The target is copper resistance protein C from Enterobacteriaceae.

Target sequence: MVFGARQLTFLAVIASFTPSTVFAHAHLVSQTPAADVTVTPAPSKLTLSFSEGVEPGFSGVTLNGPQQQKPATGKVQLAAGNAKTLIVPLETVLTAGDWRVDWHVVSVDGHKTHGSYRFHVK

Starting binder sequence: PGLSEEDIERIMAFLREKYPGVSPEQFERFREIMRDIAEWAEGFESFEENLRVLDRLFERFLAQQ

In silico complex, binder last:
């Protein structure tokens, strides 16, 4: 993306035909713990890596565990030097059982995406 | 902390002043983007941090079609 794109160009720029930009949605590429694995001990953080850069201030997760537990997480942040990877600190020790991570992110282009995955704590 | 309607209007006032040549239609489309993502505005510690992020998103929005 180039000129016409930024300071667009209302100054009688011959804004030629611009193709419709397919919005860039971030999709989950990988995570730790990985989906459908069993881990021991319980993790102290989650990492979620996306196909596009994401805005941590508009992004987060909900944890859903055994007996309808929904522990709060710490503040979501980007991994150092990596605009595509969220770090989710866990401020409680996850109990043994199945855990579902419901995630939501806003890409650096302002597009919302969400999804979920599971892992098991032994 | 969220992104309230009051916050959105303060951000719009700032953007209109910083980007005076942008059309009213583009401003309204971005307002709707801010409203759409406002429900997920959970990680900001201040209005200033929110403004910096939304200013950056606005520049990206203007760069797109």
């Amino acid at each position: 993306m180039v000129f016409g794109a930024r300071q667009l160009t209302f100054l009688a720029v011959i804004a030629s035909f611009t193709p419709s930009t397919v919005f860039a949605h971030a999709h989950l590429v990988s995570q730790t713990p990985a989906a459908d694995v069993t881990v021991t001990p319980a993790p102290s953080k989650l990492t979620l890596s996306f196909s596009e850069g994401v805005e941590p201030g508009f992004s987060g997760v909900t944890l859903n565990g055994p007996q309808q537990q929904k522990p709060a997480t710490g503040k979501v942040q980007l991994a150092a030097g990596n605009a595509k990877t969220l770090i989710v600190p866990l401020e409680t020790v996850l109990t043994a059982g199945d855990w579902r991570v419901d995630w939501h992110v806003v890409s650096v282009d302002g597009h919302k995406t969400h999804g979920s995955y599971r892992f098991h704590v032994k | 902390p969220g992104l309230s309607e009051e916050d959105i209007e303060r951000i719009m006032a700032f953007l209109r002043e910083k980007y005076p040549g942008v059309s009213p239609e583009q401003f309204e489309r971005f307002r709707e983007i801010m409203r759409d993502i406002a429900e997920w505005a959970e990680g900001f510690e201040s209005f200033e941090e929110n403004l910096r992020v939304l200013d950056r998103l606005f520049e990206r929005f203007l760069a797109q079609q």

All structures and binding effects described here are computed predictions, not experimental measurements.

The first trial mutates the binder's aspartate 36 to glutamate and glutamate 45 to glutamine. Asp36, in helix 2, holds the target's Lys112 through packing, a salt bridge and a backbone hydrogen bond, while Glu45, in the following loop, pairs with the target's Lys75. The variant is expected to be a much weaker binder. No reliable bound arrangement emerges, perhaps because both lysine pairings are disturbed at once. The starting design remains the template, the best design so far, on which each trial builds.

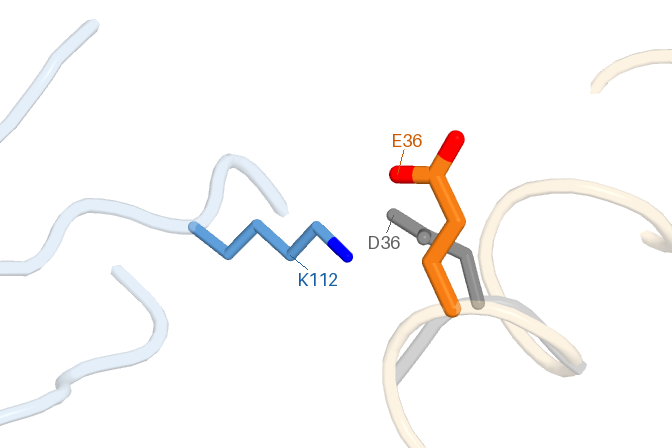
Aspartate 36 to glutamate beside Lys112, with the old side chain gray, the new one orange and the target blue. The close-ups each come from a single predicted structure, whose polar contacts are dashed; some don't hold up in repeat predictions, and the text doesn't count them.

The second trial changes glutamate 42 to methionine and leucine 54 to arginine. Glu42 makes a main-chain hydrogen bond with the target's Gly57, and Leu54, in helix 3, rests on the target's Phe58. A much weaker binder is expected. Met42 keeps the bond and adds packing on target residues 57 to 59, but the binder's Gly43 loses its own bond to Gly57. Arg54 still meets Phe58, where its charge may be unwelcome.

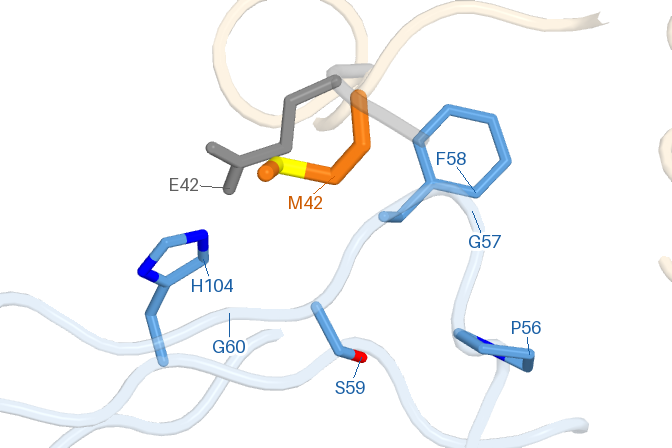
Glutamate 42 to methionine, with target residues Pro56 to Gly60 and His104.

Next come isoleucine 37 to leucine and tryptophan 40 to tyrosine. Ile37 lies against the target's Phe58, Val106 and Lys112, and Trp40 covers these along with His104 and Val105. This design is expected to bind more weakly. Both replacements keep the same partners, although the binder's Gln64 loses a hydrogen bond to the target's Asp109. The altered shapes may fit this surface less closely.

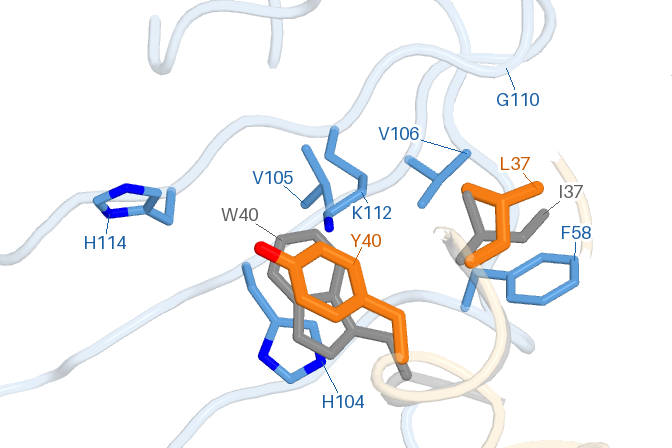
Isoleucine 37 to leucine and tryptophan 40 to tyrosine, near the target's Phe58, His104, Val106 and Lys112.

The fourth trial combines leucine 54 to valine with leucine 62 to aspartate. Leu54 contacts the target's Phe58, whereas Leu62, further along helix 3, has no lasting partner on the target. Expected binding is essentially unchanged, and the template stays. Val54 only grazes Phe58, and Asp62 makes no steady contact. Either both mutations matter little or their effects cancel.

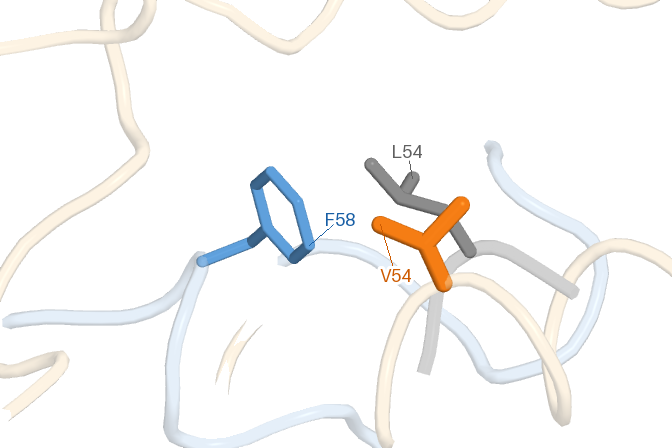
Leucine 54 to valine beside the target's Phe58.

In the fifth trial, aspartate 36 to lysine accompanies isoleucine 37 to serine. Both original residues touch the target's Lys112, and Ile37 also reaches Phe58 and Val106. The result is expected to be a far weaker binder, and it has no dependable modelled position on the target. Lys36 would probably repel Lys112, while the small, polar serine would give up hydrophobic packing.

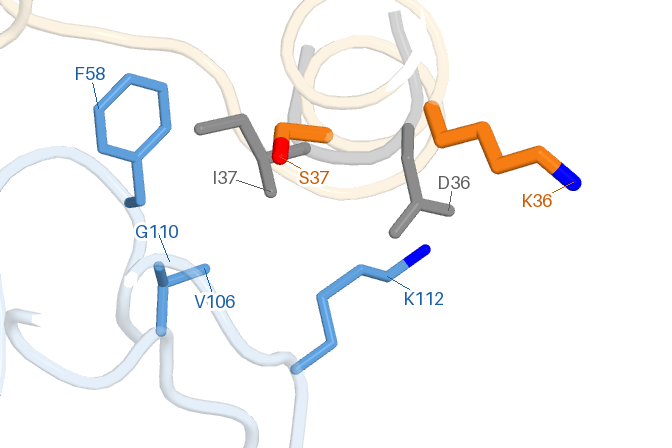
Aspartate 36 to lysine and isoleucine 37 to serine, overlaid on the earlier design's pose, with the target's Phe58, Val106, Gly110 and Lys112.

The sixth trial introduces alanine 63 to asparagine and glutamine 64 to asparagine at the end of helix 3. Ala63 has no steady target contact, and Gln64 hydrogen-bonds to the target's Asp109. The variant is expected to bind about as well as the template and is not retained. Asn64 preserves the hydrogen bond. The binder's Arg60 loses its salt bridge to Asp109, which suggests that this pairing is dispensable.

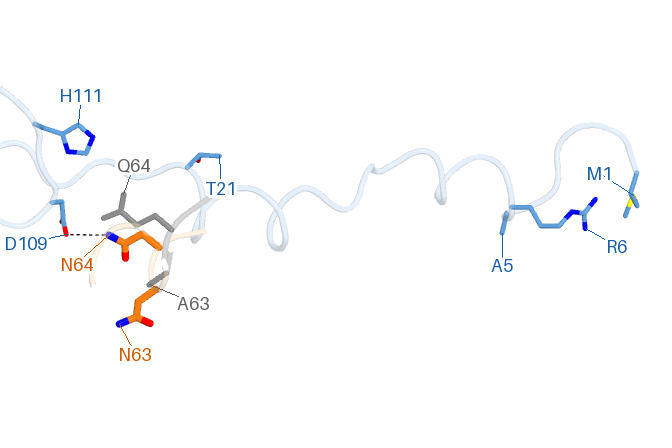
Alanine 63 to asparagine and glutamine 64 to asparagine, with target residues including Asp109 and His111.

Valine 22 to tyrosine and glutamate 42 to glutamine follow. Val22 is a loop residue with no regular target contact, while Glu42 bonds to the main chain of the target's Gly57. The expectation is a weaker binder. Gln42 keeps that bond and adds one to the backbone of the target's Ser59, but the binder's Gly43 again lets go of Gly57. The loop may sit less well, or Tyr22, which makes no steady target contact, may disturb the binder's fold.

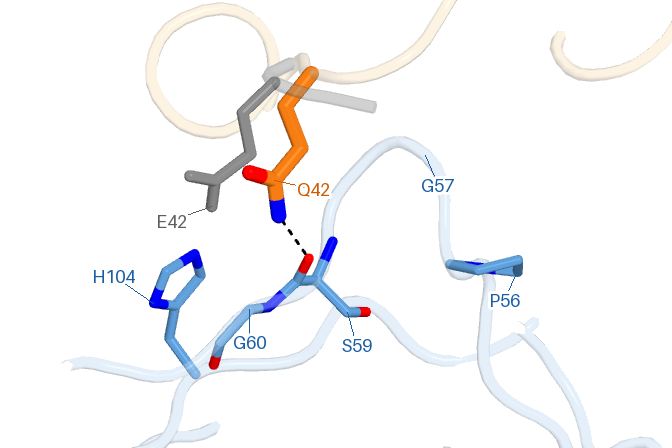
Glutamate 42 to glutamine near the target's Pro56, Gly57, Ser59, Gly60 and His104.

The eighth trial makes the mutations tryptophan 40 to leucine and alanine 63 to phenylalanine. Trp40 spans the target's Phe58, His104 to Val106 and Lys112, whereas Ala63 lies outside the interface. This variant is expected to be a much weaker binder. Leu40 no longer reaches Val105 or Val106, and the binder's Glu39 loses a salt bridge to Lys112. Since Phe63 finds no lasting partner, removal of the broad indole ring is the likelier cause.

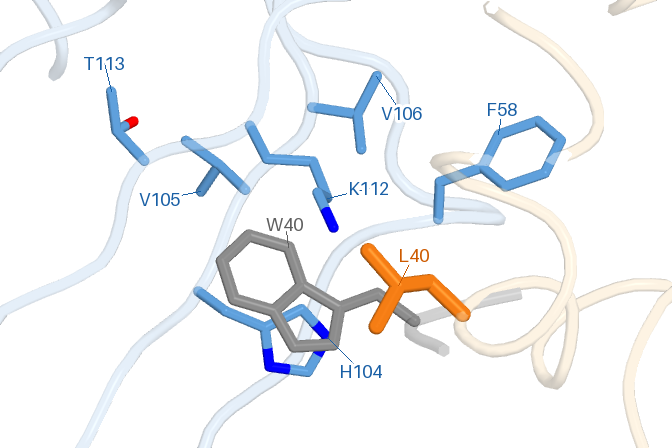
Tryptophan 40 to leucine, with the target's Phe58, His104 to Val106, Lys112 and Thr113.

The ninth trial pairs glutamate 42 to lysine with phenylalanine 44 to arginine. Both loop residues meet the target's Gly57, and Phe44 also packs against the target's Phe58. Weaker binding is expected. The new side chains merely brush the target, and the main-chain bonds from binder positions 42 and 43 disappear. Lost aromatic packing and added positive charge near the target's Lys75 could both contribute.

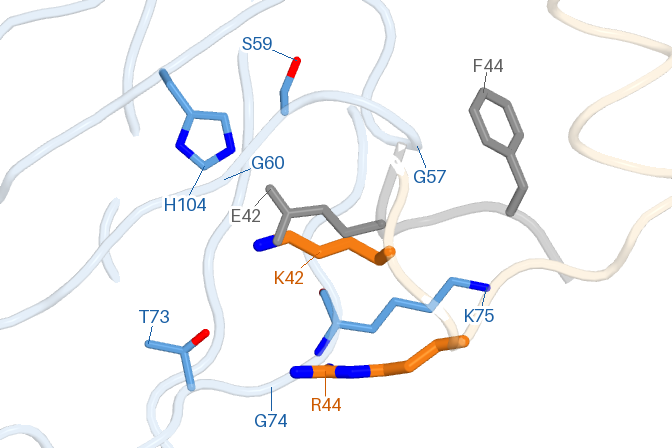
Glutamate 42 to lysine and phenylalanine 44 to arginine, with target residues including Gly57, Ser59, Lys75 and His104.

Glutamine 26 to asparagine and isoleucine 37 to valine, both in helix 2, are tested next. Gln26 has no steady target contact, while Ile37 touches the target's Phe58, Val106 and Lys112. A considerably weaker binder is expected. Val37, one carbon shorter, keeps the first two partners but misses Lys112. Isoleucine's reach may therefore matter, although asparagine could also destabilize the helix.

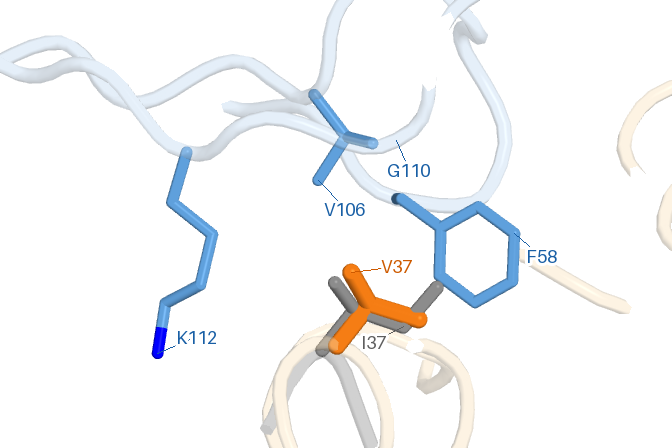
Isoleucine 37 to valine, with the target's Phe58, Val106, Gly110 and Lys112.

The eleventh trial makes the single mutation leucine 54 to valine, at a residue that rests on the target's Phe58. The variant is expected to be a stronger binder and becomes the template. Val54 touches Phe58 only lightly, and the binder's Gly43 loses its bond to the target's Gly57, so the contacts do not explain the gain. In hindsight, Asp62 probably masked this benefit in the fourth trial, and loss of the Gly43 bond alone seems insufficient to explain earlier setbacks.

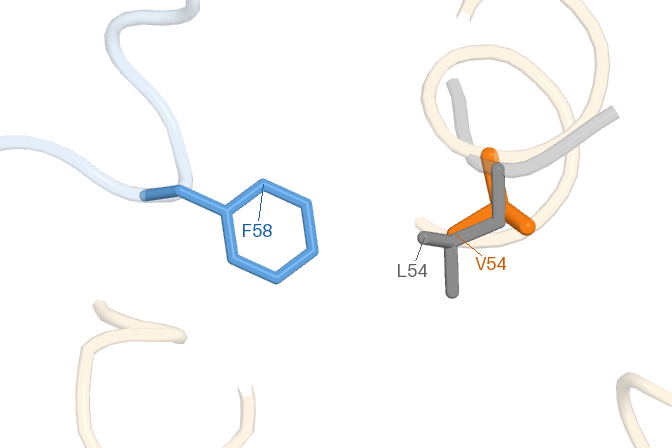
Leucine 54 to valine, as a single mutation, next to the target's Phe58.

On this template, the twelfth trial changes tryptophan 40 to histidine. Here Trp40 packs against the target's His104, Val105, Val106 and Lys112. Binding is expected to be much weaker. His40 retains only His104, and the return of the binder's Gly43 bond does not compensate. A small, polar ring apparently cannot cover these strand residues as the indole does.

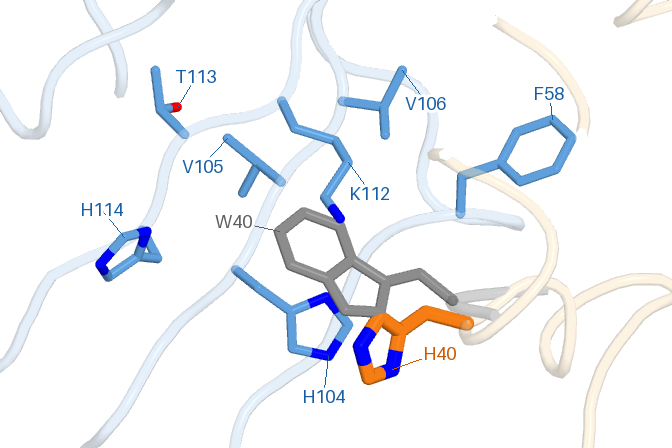
Tryptophan 40 to histidine, with the target's Phe58, His104 to Val106 and Lys112 to His114.

The thirteenth trial tests aspartate 36 to glutamate alone, at the residue that grips the target's Lys112 in several ways. This is expected to yield a weaker binder. Glu36 keeps the backbone hydrogen bond but loses the packing and the salt bridge. Because the charge is unchanged, the extra methylene probably misplaces the carboxylate. The more severe outcome of the first trial hints that removing the charge of Glu45 carries its own cost.

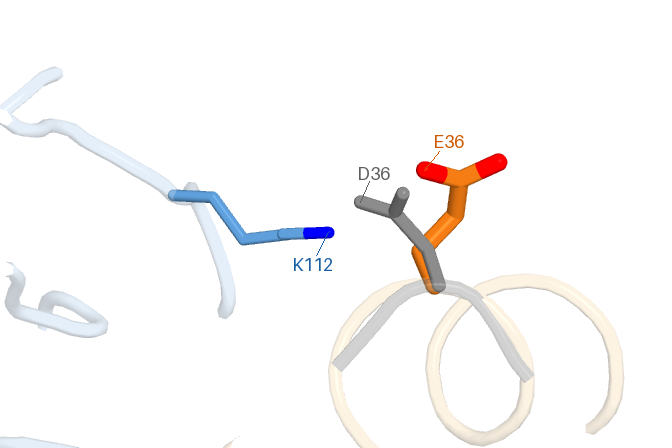
Aspartate 36 to glutamate, as a single mutation, next to the target's Lys112.

The fourteenth trial alters helix 3 with leucine 57 to isoleucine and arginine 60 to valine. Leu57 touches the target's Glu55, Phe58 and Val108, while Arg60 lies on Val108 and forms a salt bridge with Asp109. A stronger binder is expected, and both mutations enter the template. Ile57 keeps Glu55 and Phe58, Val60 packs against Asp109, and the binder's Gly43 regains its bond to the target's Gly57. Compact, branched side chains may seat the helix better, though neither mutation can be credited alone.

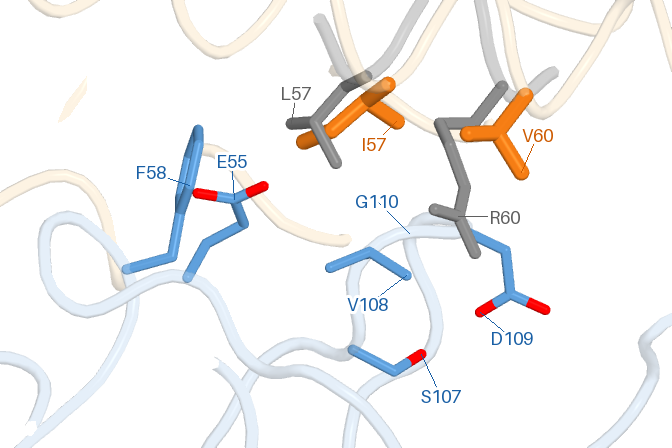
Leucine 57 to isoleucine and arginine 60 to valine, with the target's Glu55, Phe58 and Ser107 to Gly110.

The fifteenth trial makes the changes glutamate 42 to aspartate and valine 53 to alanine. Glu42 bonds to the backbone of the target's Gly57, and Val53, in helix 3, packs on the target's Glu55 and Phe58. The design is expected to be a stronger binder and takes over as the template. Both new residues make only slight contact, and the binder's Gln64 releases the target's Asp109. However, the binder's Glu45 now packs against the target's Lys75, and Glu49 gains a salt bridge to it. The shorter side chains may together allow a shift toward this lysine.

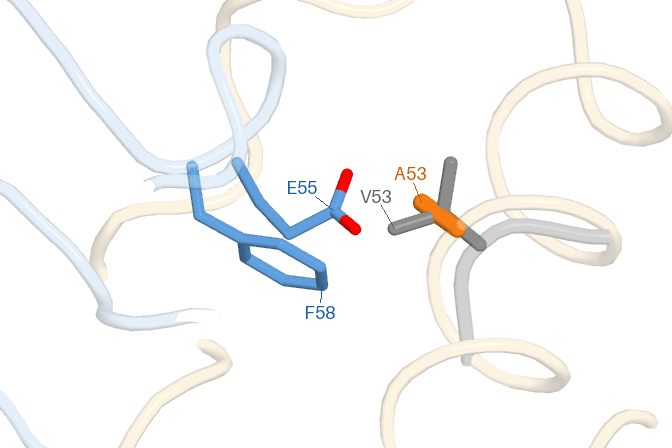
Valine 53 to alanine beside the target's Glu55 and Phe58.

The sixteenth trial mutates isoleucine 57 to phenylalanine, at a position that contacts the target's Glu55 and Phe58. The expected result is a much weaker binder. Phe57 keeps both partners and adds the target's Val106 and Val108, so lost contacts are not the explanation. The rigid ring may instead crowd a space better suited to an aliphatic side chain.

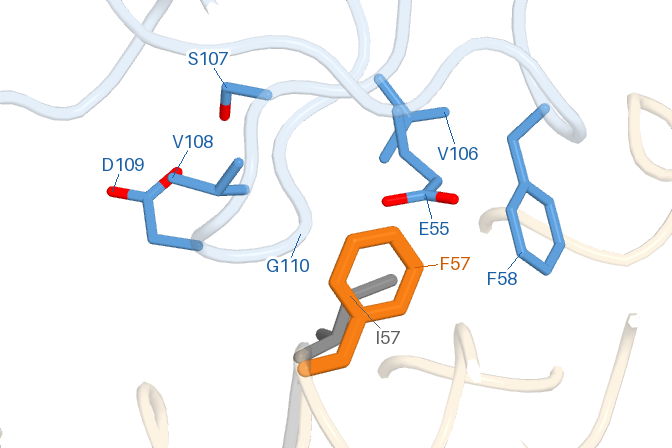
Isoleucine 57 to phenylalanine, with the target's Glu55, Phe58 and Val106 to Gly110.

The best design is thus that of the fifteenth trial, which carries Asp42, Ala53, Val54, Ile57 and Val60. Its interface is predicted with confidence, and it is expected to be a much stronger binder than the starting design.

Final binder sequence: PGLSEEDIERIMAFLREKYPGVSPEQFERFREIMRDIAEWADGFESFEENLRAVDRIFEVFLAQQ

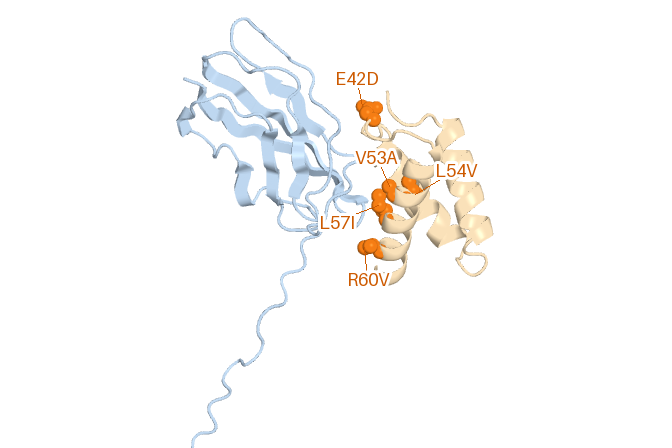
The whole final complex, with the target pale blue, the binder pale orange and side chains that differ from the start as orange spheres.

For this target, the predictions favor hydrophobic packing flanked by well-placed charges. The binder's Trp40 supplies a broad aromatic surface over the target's His104 to Val106 and Lys112, and Ile37 links the target's Phe58, Val106 and Lys112. The binder's Ala41, Phe44, Val54 and Ile57 further surround the target's Phe58, while Gly43 bonds to the backbone of the target's Gly57. Among the charges, the binder's Asp36 and Glu39 pair with the target's Lys112, Glu45 and Glu49 with Lys75, and Arg56 with Glu55, with the short aspartate preferred at position 36.

The predictions also favor compact side chains at binder positions 53, 54, 57 and 60 and a short acid at 42, although among these gains only that of Val54 is isolated. They argue against smaller residues at 40, departures from isoleucine at 37, phenylalanine at 57, and positive charges facing the target's lysines or Phe58. Added contacts alone are a poor guide, since the modelled interface appears to reward close fit over bulk.